# Exploring a nanobody interface with a PaaI family thioesterase

The target is a bacterial PaaI family thioesterase, from a group of enzymes that hydrolyze thioester bonds.

Target sequence: MSQERVDSLNEFAREKHPGLVGVELLSCGPEEVTGRLDVRAELVAGTGFLWAPVVVTLADWLCAAGTPLHTPDGSSFTTIEFKSNFLGTVREGGAIFGRARPVHAGRTTQVWDVEVSDEGSGRTIALFRATQMILPPRS

Starting nanobody: QVQLVESGGALVQPGGSLRLSCAASGFTFKIYGMRWYRQAPGKEREWVAGMLVKNDETSYEDSVKGRFTISRDDARNTVYLQMNSLKPEDTAVYYCNVLSPEEYWGQGTQVTVSS

Structure prediction before any mutation:
């Protein structure tokens, strides 16, 4: 469990890009990180559907929230690659839910998968994968 | 402890109706979505209907639109699936699914549509 970590990360993010976009972290553990986001008017494209990079913001933040749980104290990380396949979308007034899981947690790299779904229906709207490079402390 | 209990599955004739219920109990967590899935013998489990909890927006798989209605009773923490104009193709085990930070599944209730 890690309600303290969830609360701390949500507070940290409040004035940063994930918080400004509206990402809310819901759970954060070594095997799974979850979060959500309400689809408000400012986040939709001219078509009325959710702007695709917003989905990436949710997914990337979930990976970033989970990465430290597999990273030695004193080390840092940076994202070196991600990819998203968009399989559906959500209208203004809807919400999206993300579930991130590590698929590889090594000494020098981590790979995380995120499934993003329509919060109401449960249909998958995106599949996302990120690679984190683990950076040793500077001497 | 969280439990999801489906009920209401039965044997009915084509053209008949059933109402399925899914009672959620033991919540200490926020619920974001409530859904029904079904699985026919030898087939993959498929989504049927869903409801977004924050505003009660509903959605349906194409083959059930106009025949099935998802609804809920907040006071009882129960979600329903009203199934009308049932067809033999609707025969399946119906599962309740509740989304929270964790995802929960019921054990299923059998619906059989047969002469």
């Amino acid at each position: 469990m890690s309600q303290e970590r969830v609360d701390s990360l949500n507070e940290f993010a409040r004035e940063k890009h994930p918080g400004l976009v509206g990402v809310e972290l819901l759970s954060c553990g070594p095997e799974e990180v979850t979060g959500r986001l309400d689809v408000r008017a400012e986040l939709v494209a001219g078509t009325g559907f959710l702007w695709a990079p917003v989905v990436v913001t949710l997914a990337d933040w979930l990976c970033a929230a989970g990465t430290p749980l597999h990273t030695p104290d004193g080390s840092s990380f940076t994202t070196i690659e991600f990819k998203s396949n968009f399989l559906g979308t959500v209208r203004e007034g809807g919400a999206i839910f993300g579930r991130a899981r590590p698929v590889h947690a090594g000494r020098t790299t981590q790979v995380w998968d995120v499934e993003v779904s329509d919060e109401g229906s449960g249909r998958t709207i995106a599949l996302f994968r990120a690679t984190q490079m683990i950076l040793p402390p500077r001497s | 402890q969280v439990q999801l209990v489906e009920s209401g599955g039965a044997l009915v004739q084509p053209g008949g109706s059933l109402r399925l219920s899914c009672a959620a109990s033991g919540f200490t967590f926020k619920i974001y979505g409530m859904r029904w899935y079904r699985q026919a013998p030898g087939k993959e489990r498929e989504w049927v209907a869903g409801m977004l909890v924050k505003n009660d927006e509903t959605s349906y798989e194409d083959s059930v639109k106009g025949r099935f209605t998802i609804s809920r009773d907040d006071a009882r923490n129960t979600v329903y699936l009203q199934m009308n104009s049932l067809k033999p193709e609707d025969t399946a085990v119906y599962y309740c699914n509740v989304l929270s930070p964790e995802e929960y599944w019921g054990q299923g209730t059998q619906v059989t549509v047969s002469s």

The site spans target strands carrying Leu26, Arg36, Asp38, Phe97 and Arg99, plus the loop from Glu119 to Gly122. Numbering is sequential along each chain and follows no antibody scheme.

All structures and binding outcomes here are computed, not measured. Every mutation is in the binder, and each mutant is built on and compared with the reference, the best design so far.

## Y32N

Tyr32 in CDR1 rests against target Leu26, Arg36 and Glu119. If we introduce Y32N, should we expect the binder to improve?

Prediction: No, expect a decline. The mutant has no reliable pose, perhaps because this design depends on the ring's broad contact.

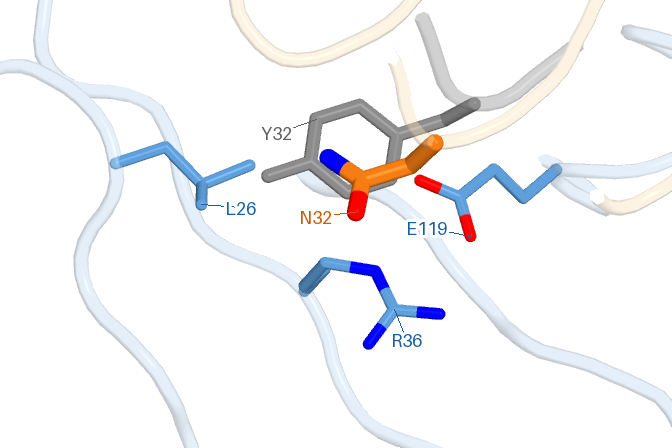
Y32N near target Leu26, Arg36 and Glu119, with the old side chain gray, the new one orange and target residues blue. Throughout, dashed lines are the polar contacts of just the one model drawn; the description keeps to bonds found in a majority of the models.

## G33A

Gly33 in CDR1 only grazes target Glu119. What is the expected affinity change for G33A?

Prediction: A large increase. Ala33 packs against Glu119, its methyl group probably filling a small gap. This mutant becomes the reference.

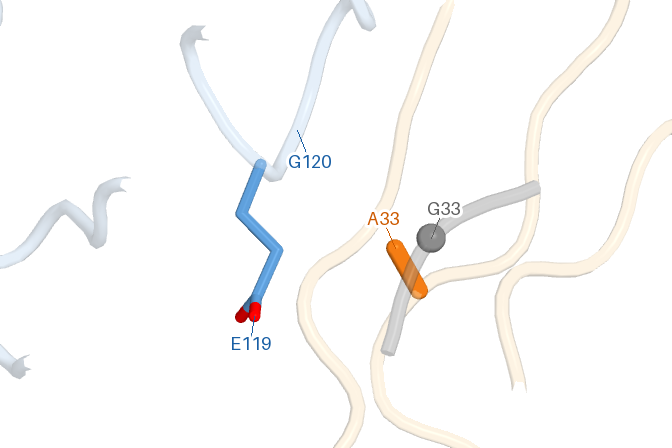
G33A beside target Glu119 and Gly120.

## G50I

Gly50 in CDR2 brushes target Gly120. Which direction does binding move with G50I?

Prediction: Sharply downward. No dependable pose emerges, suggesting that a branched side chain lacks room beside the target loop.

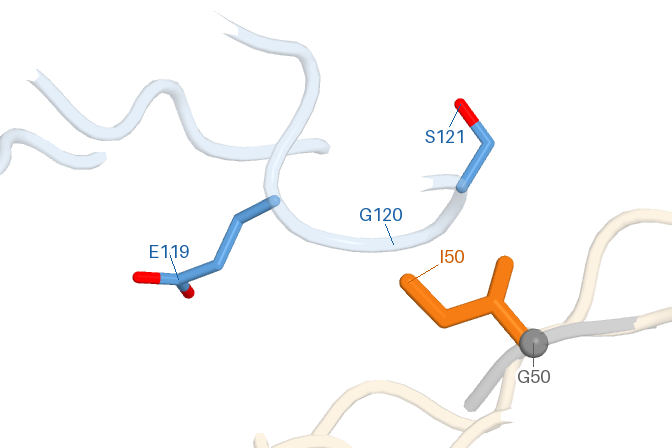
G50I overlaid on the reference pose, with target Glu119, Gly120 and Ser121.

## R35Y

Arg35 in CDR1 hydrogen-bonds to the backbone of target Glu119 and Gly120 and lies against Gly120 and Ser121. Is R35Y one to keep, cut or shrug at?

Prediction: Cut; binding worsens greatly. The placement becomes uncertain. Tyrosine probably cannot reproduce arginine's flexible reach and multiple hydrogen-bond donors.

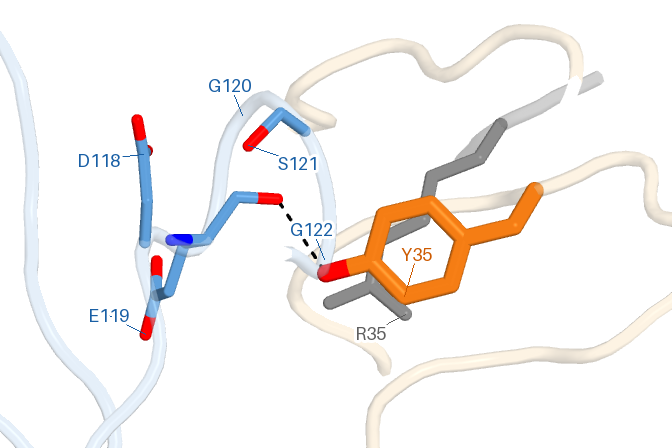
R35Y beside target Asp118 through Gly122.

## P101T

Pro101 in CDR3 touches target Leu26 and Phe97, and its backbone hydrogen-bonds to target Arg99. Does P101T enhance binding?

Prediction: Yes, it enhances binding. Thr101 retains Leu26, and its backbone now bonds to target Thr34. Binder Phe29 reaches target Gln3 and binder Lys54 bonds to the backbone of target Gly93 and Gly94, although Arg35 loses some contacts. Removing proline's constraint may let the binder settle differently. Thr101 is carried forward.

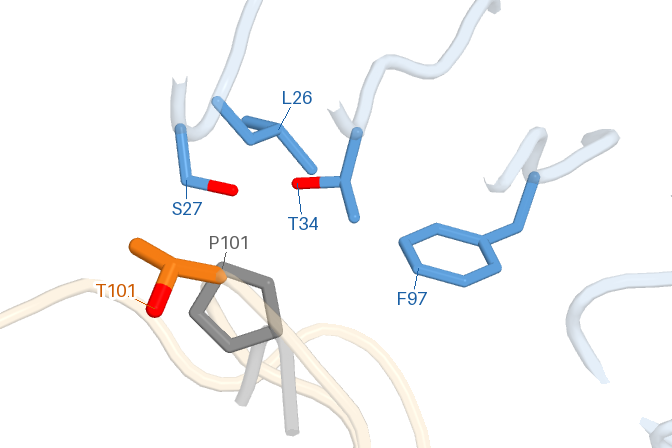
P101T with target Leu26, Ser27, Thr34 and Phe97.

## L52N + L99I + T101P + E102R

Leu52 in CDR2 packs against target Gly94, Glu119 and Gly120. In CDR3, Leu99 meets target Phe97 and Glu119, Thr101 meets Leu26 and Thr34, and Glu102 sits near the like-charged Glu32. How does this mutant compare with the reference?

Prediction: It probably underperforms by a wide margin. No convincing pose is found. Losing Leu52's packing and restoring proline may both hurt, but the four effects cannot be separated.

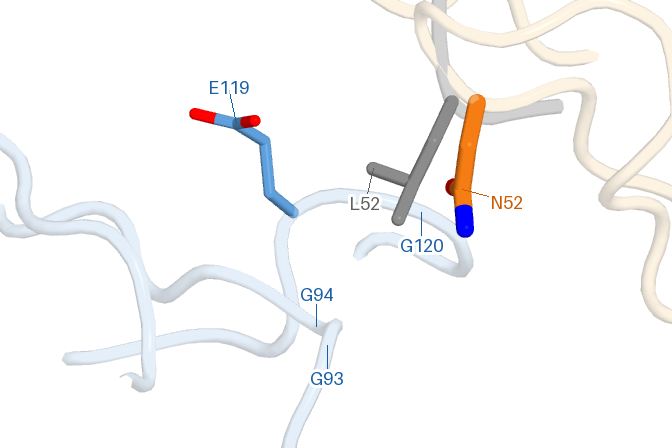
L52N overlaid on the reference pose, with target Gly93, Gly94, Glu119 and Gly120.

## L52S

Leu52 bridges target Gly94 and the Glu119–Gly120 stretch. If we introduce L52S alone, should we expect improvement?

Prediction: No, expect a steep decline. The binder has no settled placement. Glycines leave the target backbone exposed, and serine is probably too small and polar to cover it.

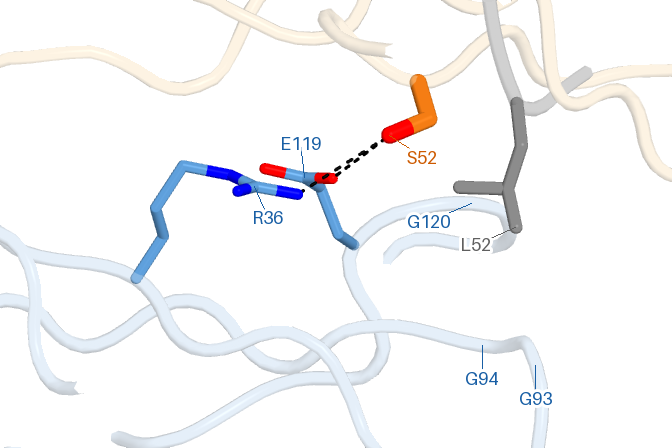
L52S with target Arg36, Gly93, Gly94, Glu119 and Gly120.

## Y32N + E57L + L99V + E102R

Tyr32 covers target Leu26, Arg36 and Glu119, while Glu57 in CDR2 skims Gly93. Leu99 contacts target Phe97 and Glu119, and Glu102 lies near Glu32. What affinity change should we expect?

Prediction: An increase. Asn32 retains target Arg36 and Glu119, and Val99 retains Phe97. Leu57 and Arg102 make only glancing contacts, while Arg35 recovers its lost ones. Removing repulsion from target Glu32 may help, but no mutation can be credited alone. All four enter the reference, including Y32N, whose earlier penalty may have been offset or dependent on context.

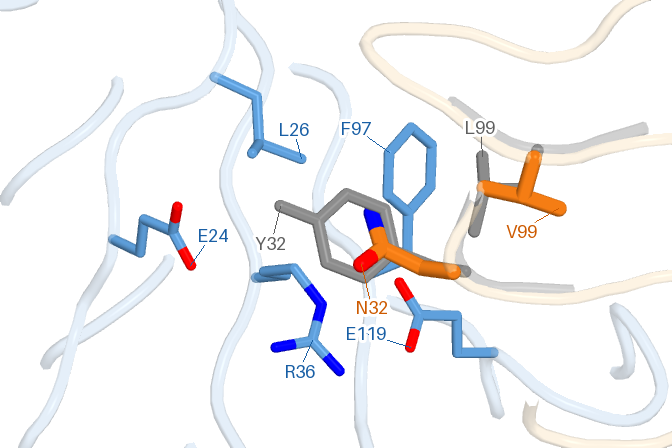
Y32N and L99V with target Glu24, Leu26, Arg36, Phe97 and Glu119.

## R102N

Arg102 lightly touches target Glu32 and Phe97. Which way does binding move with R102N?

Prediction: Nowhere; it stays about flat. Asn102 hydrogen-bonds to target Glu32 and Arg99, suggesting that a neutral polar group serves as well as a positive charge. The reference keeps Arg102.

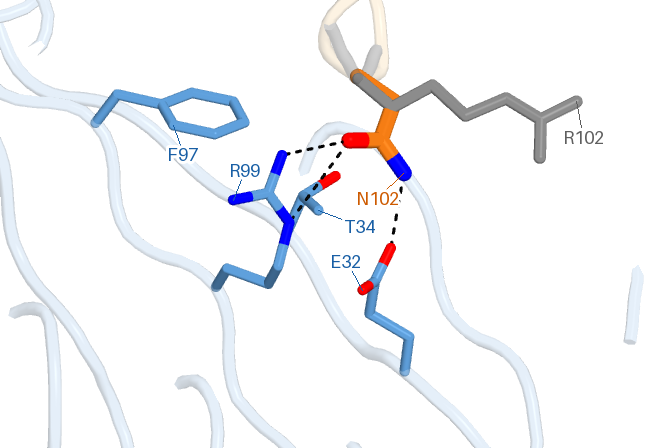
R102N with target Glu32, Thr34, Phe97 and Arg99.

## N32G + A33G + L52F + E103P

Asn32 contacts target Arg36 and, with Ala33, Glu119. Leu52 covers target Gly94, Ala95, Glu119 and Gly120, and Glu103 in CDR3 forms a salt bridge with target Arg99. What is the call: keep, cut or indifferent?

Prediction: Cut; binding falls heavily. No trustworthy pose remains. The mutant gives up the helpful Ala33 methyl and a salt bridge while enlarging position 52, so several causes are plausible.

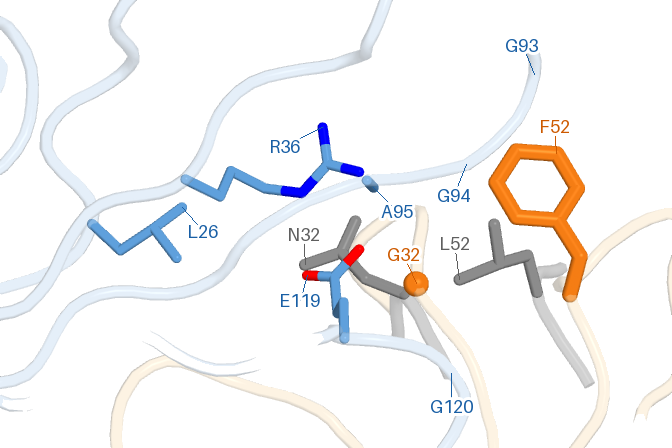
L52F and N32G overlaid on the reference pose, near target Leu26, Arg36, Gly94 and Glu119.

## R35A

Arg35 holds the target loop through backbone hydrogen bonds to Glu119 and Gly120. Does R35A strengthen binding?

Prediction: No, it reduces binding substantially. Ala35 merely grazes target Gly120. With both a large and a small replacement faring poorly, arginine's hydrogen bonding is the likely missing ingredient.

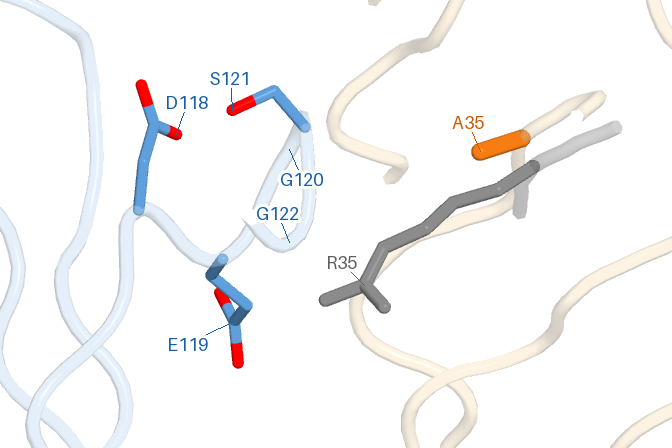
R35A beside target Asp118 through Gly122.

## F29W + S59K + S100Y + T101Q

Phe29 in CDR1 rests on target Gln3, and Ser59 in CDR2 brushes Ser121. Ser100 in CDR3 skims target Leu26 and Phe97, while Thr101 engages Leu26 and Thr34. How does this combination measure up?

Prediction: It probably underperforms the reference. Lys59 forms a salt bridge with target Asp118 and Gln101 adds contacts with Ser27, but Tyr100 only brushes Leu26. Trp29 finds no stable partner, and Arg35 loses its bond to target Gly120. Those losses may outweigh the gains.

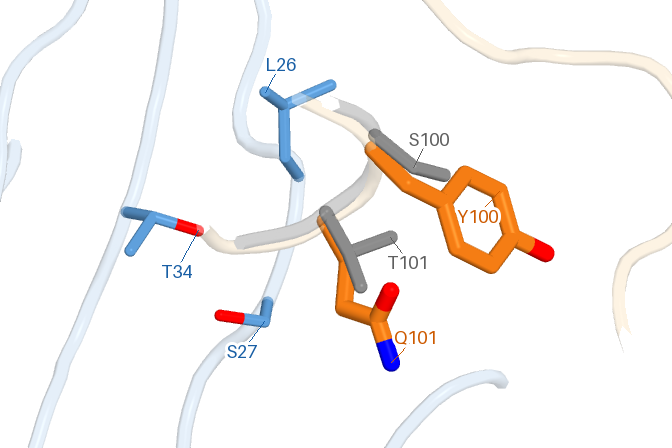
T101Q and S100Y with target Leu26, Ser27 and Thr34.

## N32Y + A33G + D56G + L57A

Asn32 touches target Arg36 and Glu119, and Ala33 also meets Glu119. In CDR2, Asp56 has no lasting contact, and Leu57 skims target Gly93 and Gly94. Should we expect these mutations to improve the binder?

Prediction: No, expect a large decline. Tyr32 regains target Leu26, but Gly33 only grazes Glu119, and neither Gly56 nor Ala57 holds a contact. Framework Tyr37 loses its bond to the target Ser121 backbone. Reversing G33A is a plausible contributor, though it is not isolated here.

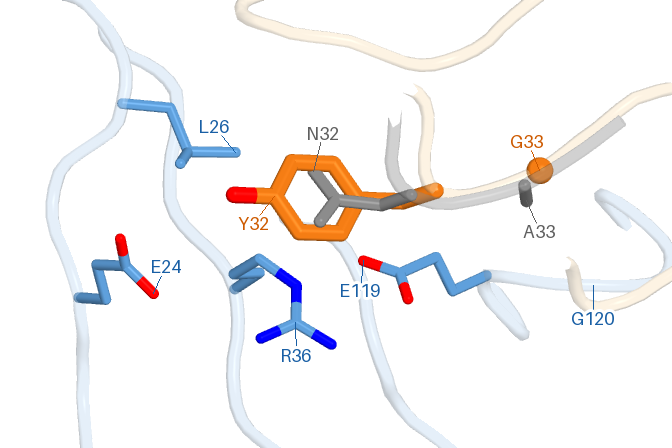
N32Y and A33G with target Glu24, Leu26, Arg36, Glu119 and Gly120.

## R102L

Arg102 sits loosely beside target Glu32 and Phe97. What is the expected affinity change for R102L?

Prediction: A decrease. Leu102 brushes target Ser27, Glu32 and Thr34. This polar patch probably prefers hydrogen-bond donors, which arginine and asparagine offer and leucine lacks.

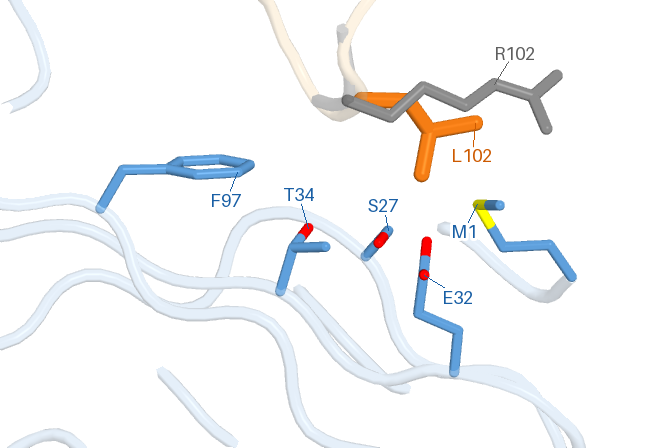
R102L near target Ser27, Glu32, Thr34 and Phe97.

## G50S + L52Y + K54T + V99L

Gly50 grazes target Gly120, and Leu52 covers Gly94, Ala95, Glu119 and Gly120. Lys54 in CDR2 forms a salt bridge with target Asp38, and Val99 rests on Phe97. Where does binding go?

Prediction: Far downward. Ser50 and Tyr52 hydrogen-bond to the target Gly120 backbone, Tyr52 also bonds to Asp118, and Leu99 reaches Glu119. However, Thr54 loses its hold on the target, and binder Glu103 parts from target Arg99. The new bonds may not compensate for two broken salt bridges.

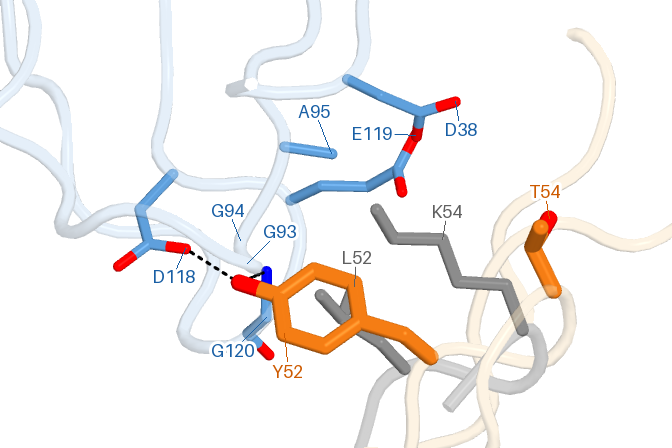
L52Y and K54T near target Asp38, Gly94, Asp118, Glu119 and Gly120.

## R35T

Arg35 bonds to the backbone of target Glu119 and Gly120 and packs against Ser121. Would you keep R35T, cut it or be indifferent?

Prediction: Cut; binding is much weaker. Thr35 makes only faint contact with target Glu119 and Gly120. Although polar, it appears too short to replace arginine's bonds.

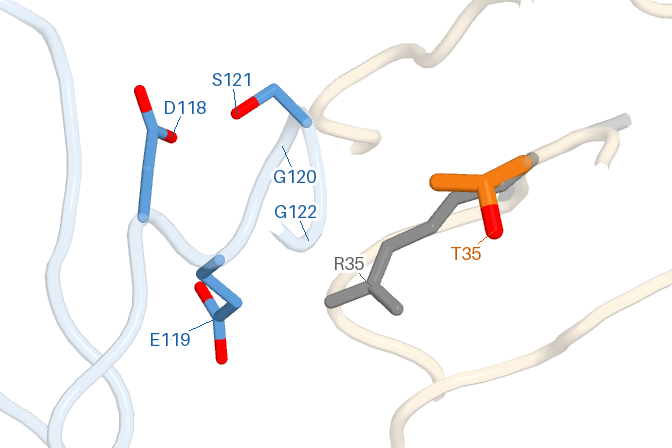
R35T beside target Asp118 through Gly122.

## N32Y + L52S + V99I + T101P

Asn32 meets target Arg36 and Glu119, and Leu52 spans Gly94, Ala95, Glu119 and Gly120. Val99 touches target Phe97, while Thr101 engages Leu26 and Thr34. Does this mutant enhance binding?

Prediction: No, it reduces binding severely. Its pose is unresolved. L52S was already damaging alone and T101P reverses an earlier gain, so both are suspects.

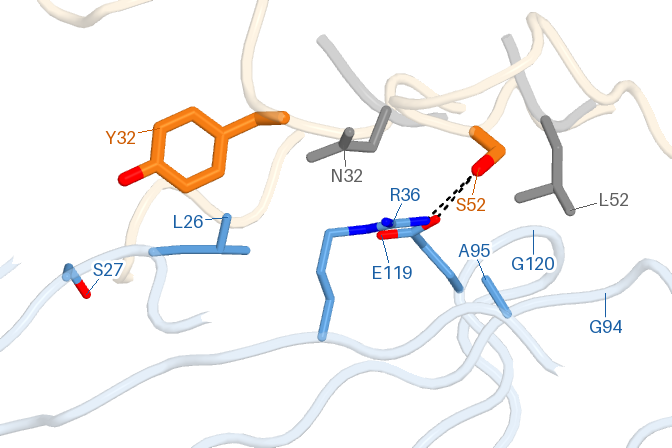
L52S and N32Y near target Leu26, Arg36, Gly94, Glu119 and Gly120.

## F29S + N32Y + V99I + R102L

Phe29 contacts target Gln3, Asn32 contacts Arg36 and Glu119, and Val99 contacts Phe97. Arg102 brushes target Glu32 and Phe97. How does this mutant fare against the reference?

Prediction: It probably underperforms. Tyr32 adds contacts with target Glu24 and Leu26, and Ile99 reaches Glu119. Ser29 loses Gln3, Leu102 touches the target only lightly, and Arg35 lets go of target Gly120 and Ser121. R102L, unfavorable alone, may explain part of the decline.

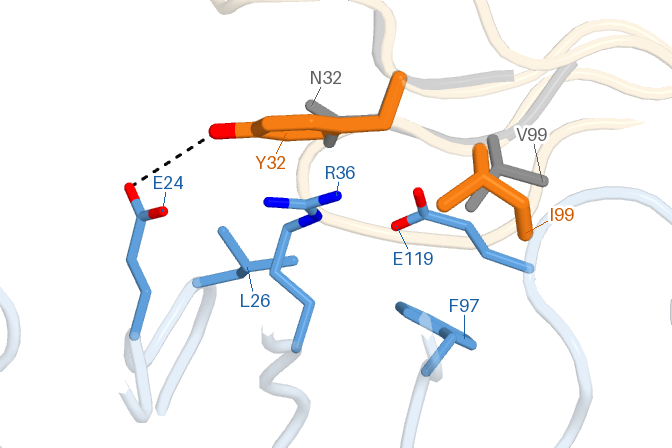
N32Y and V99I with target Glu24, Leu26, Arg36, Phe97 and Glu119.

## What this target wants from a binder

The best design carries Y32N + G33A + E57L + L99V + P101T + E102R. It has a confidently modelled interface and is predicted to bind far better than the starting nanobody.

Final sequence: QVQLVESGGALVQPGGSLRLSCAASGFTFKINAMRWYRQAPGKEREWVAGMLVKNDLTSYEDSVKGRFTISRDDARNTVYLQMNSLKPEDTAVYYCNVVSTREYWGQGTQVTVSS

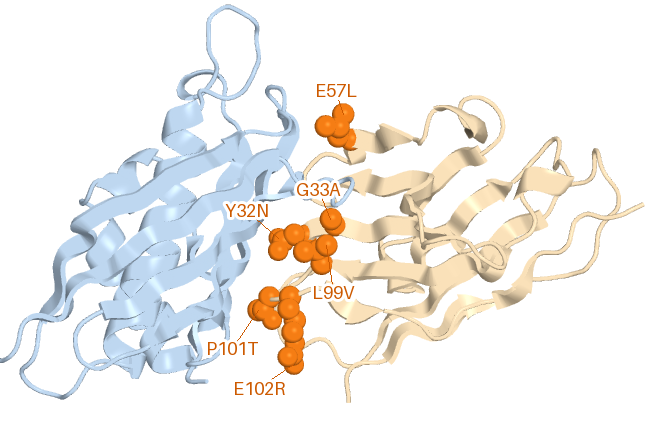
The final complex, with the target pale blue, the binder pale orange and side chains that differ from the start as orange spheres.

The predictions favor a close fit around the target's Glu119–Ser121 loop. Single mutations give the clearest support to binder Arg35 for backbone hydrogen bonds, Ala33 for compact packing, Leu52 for nonpolar cover and Gly50 for clearance. Framework Tyr37 and Trp47 also engage target Ser121.

On the strands, they favor threonine over proline at binder position 101, beside target Leu26, and a polar donor such as arginine or asparagine at 102. The best design also pairs binder Lys54 with target Asp38 and binder Glu103 with target Arg99, though neither salt bridge is tested alone. Asn32, Leu57 and Val99 are supported only as part of a combination.

The predictions argue against replacing Arg35, crowding position 50, shrinking Leu52 to serine or placing leucine at 102. They also discourage trading established contacts for new ones, since several mutants gain bonds yet are expected to bind less well.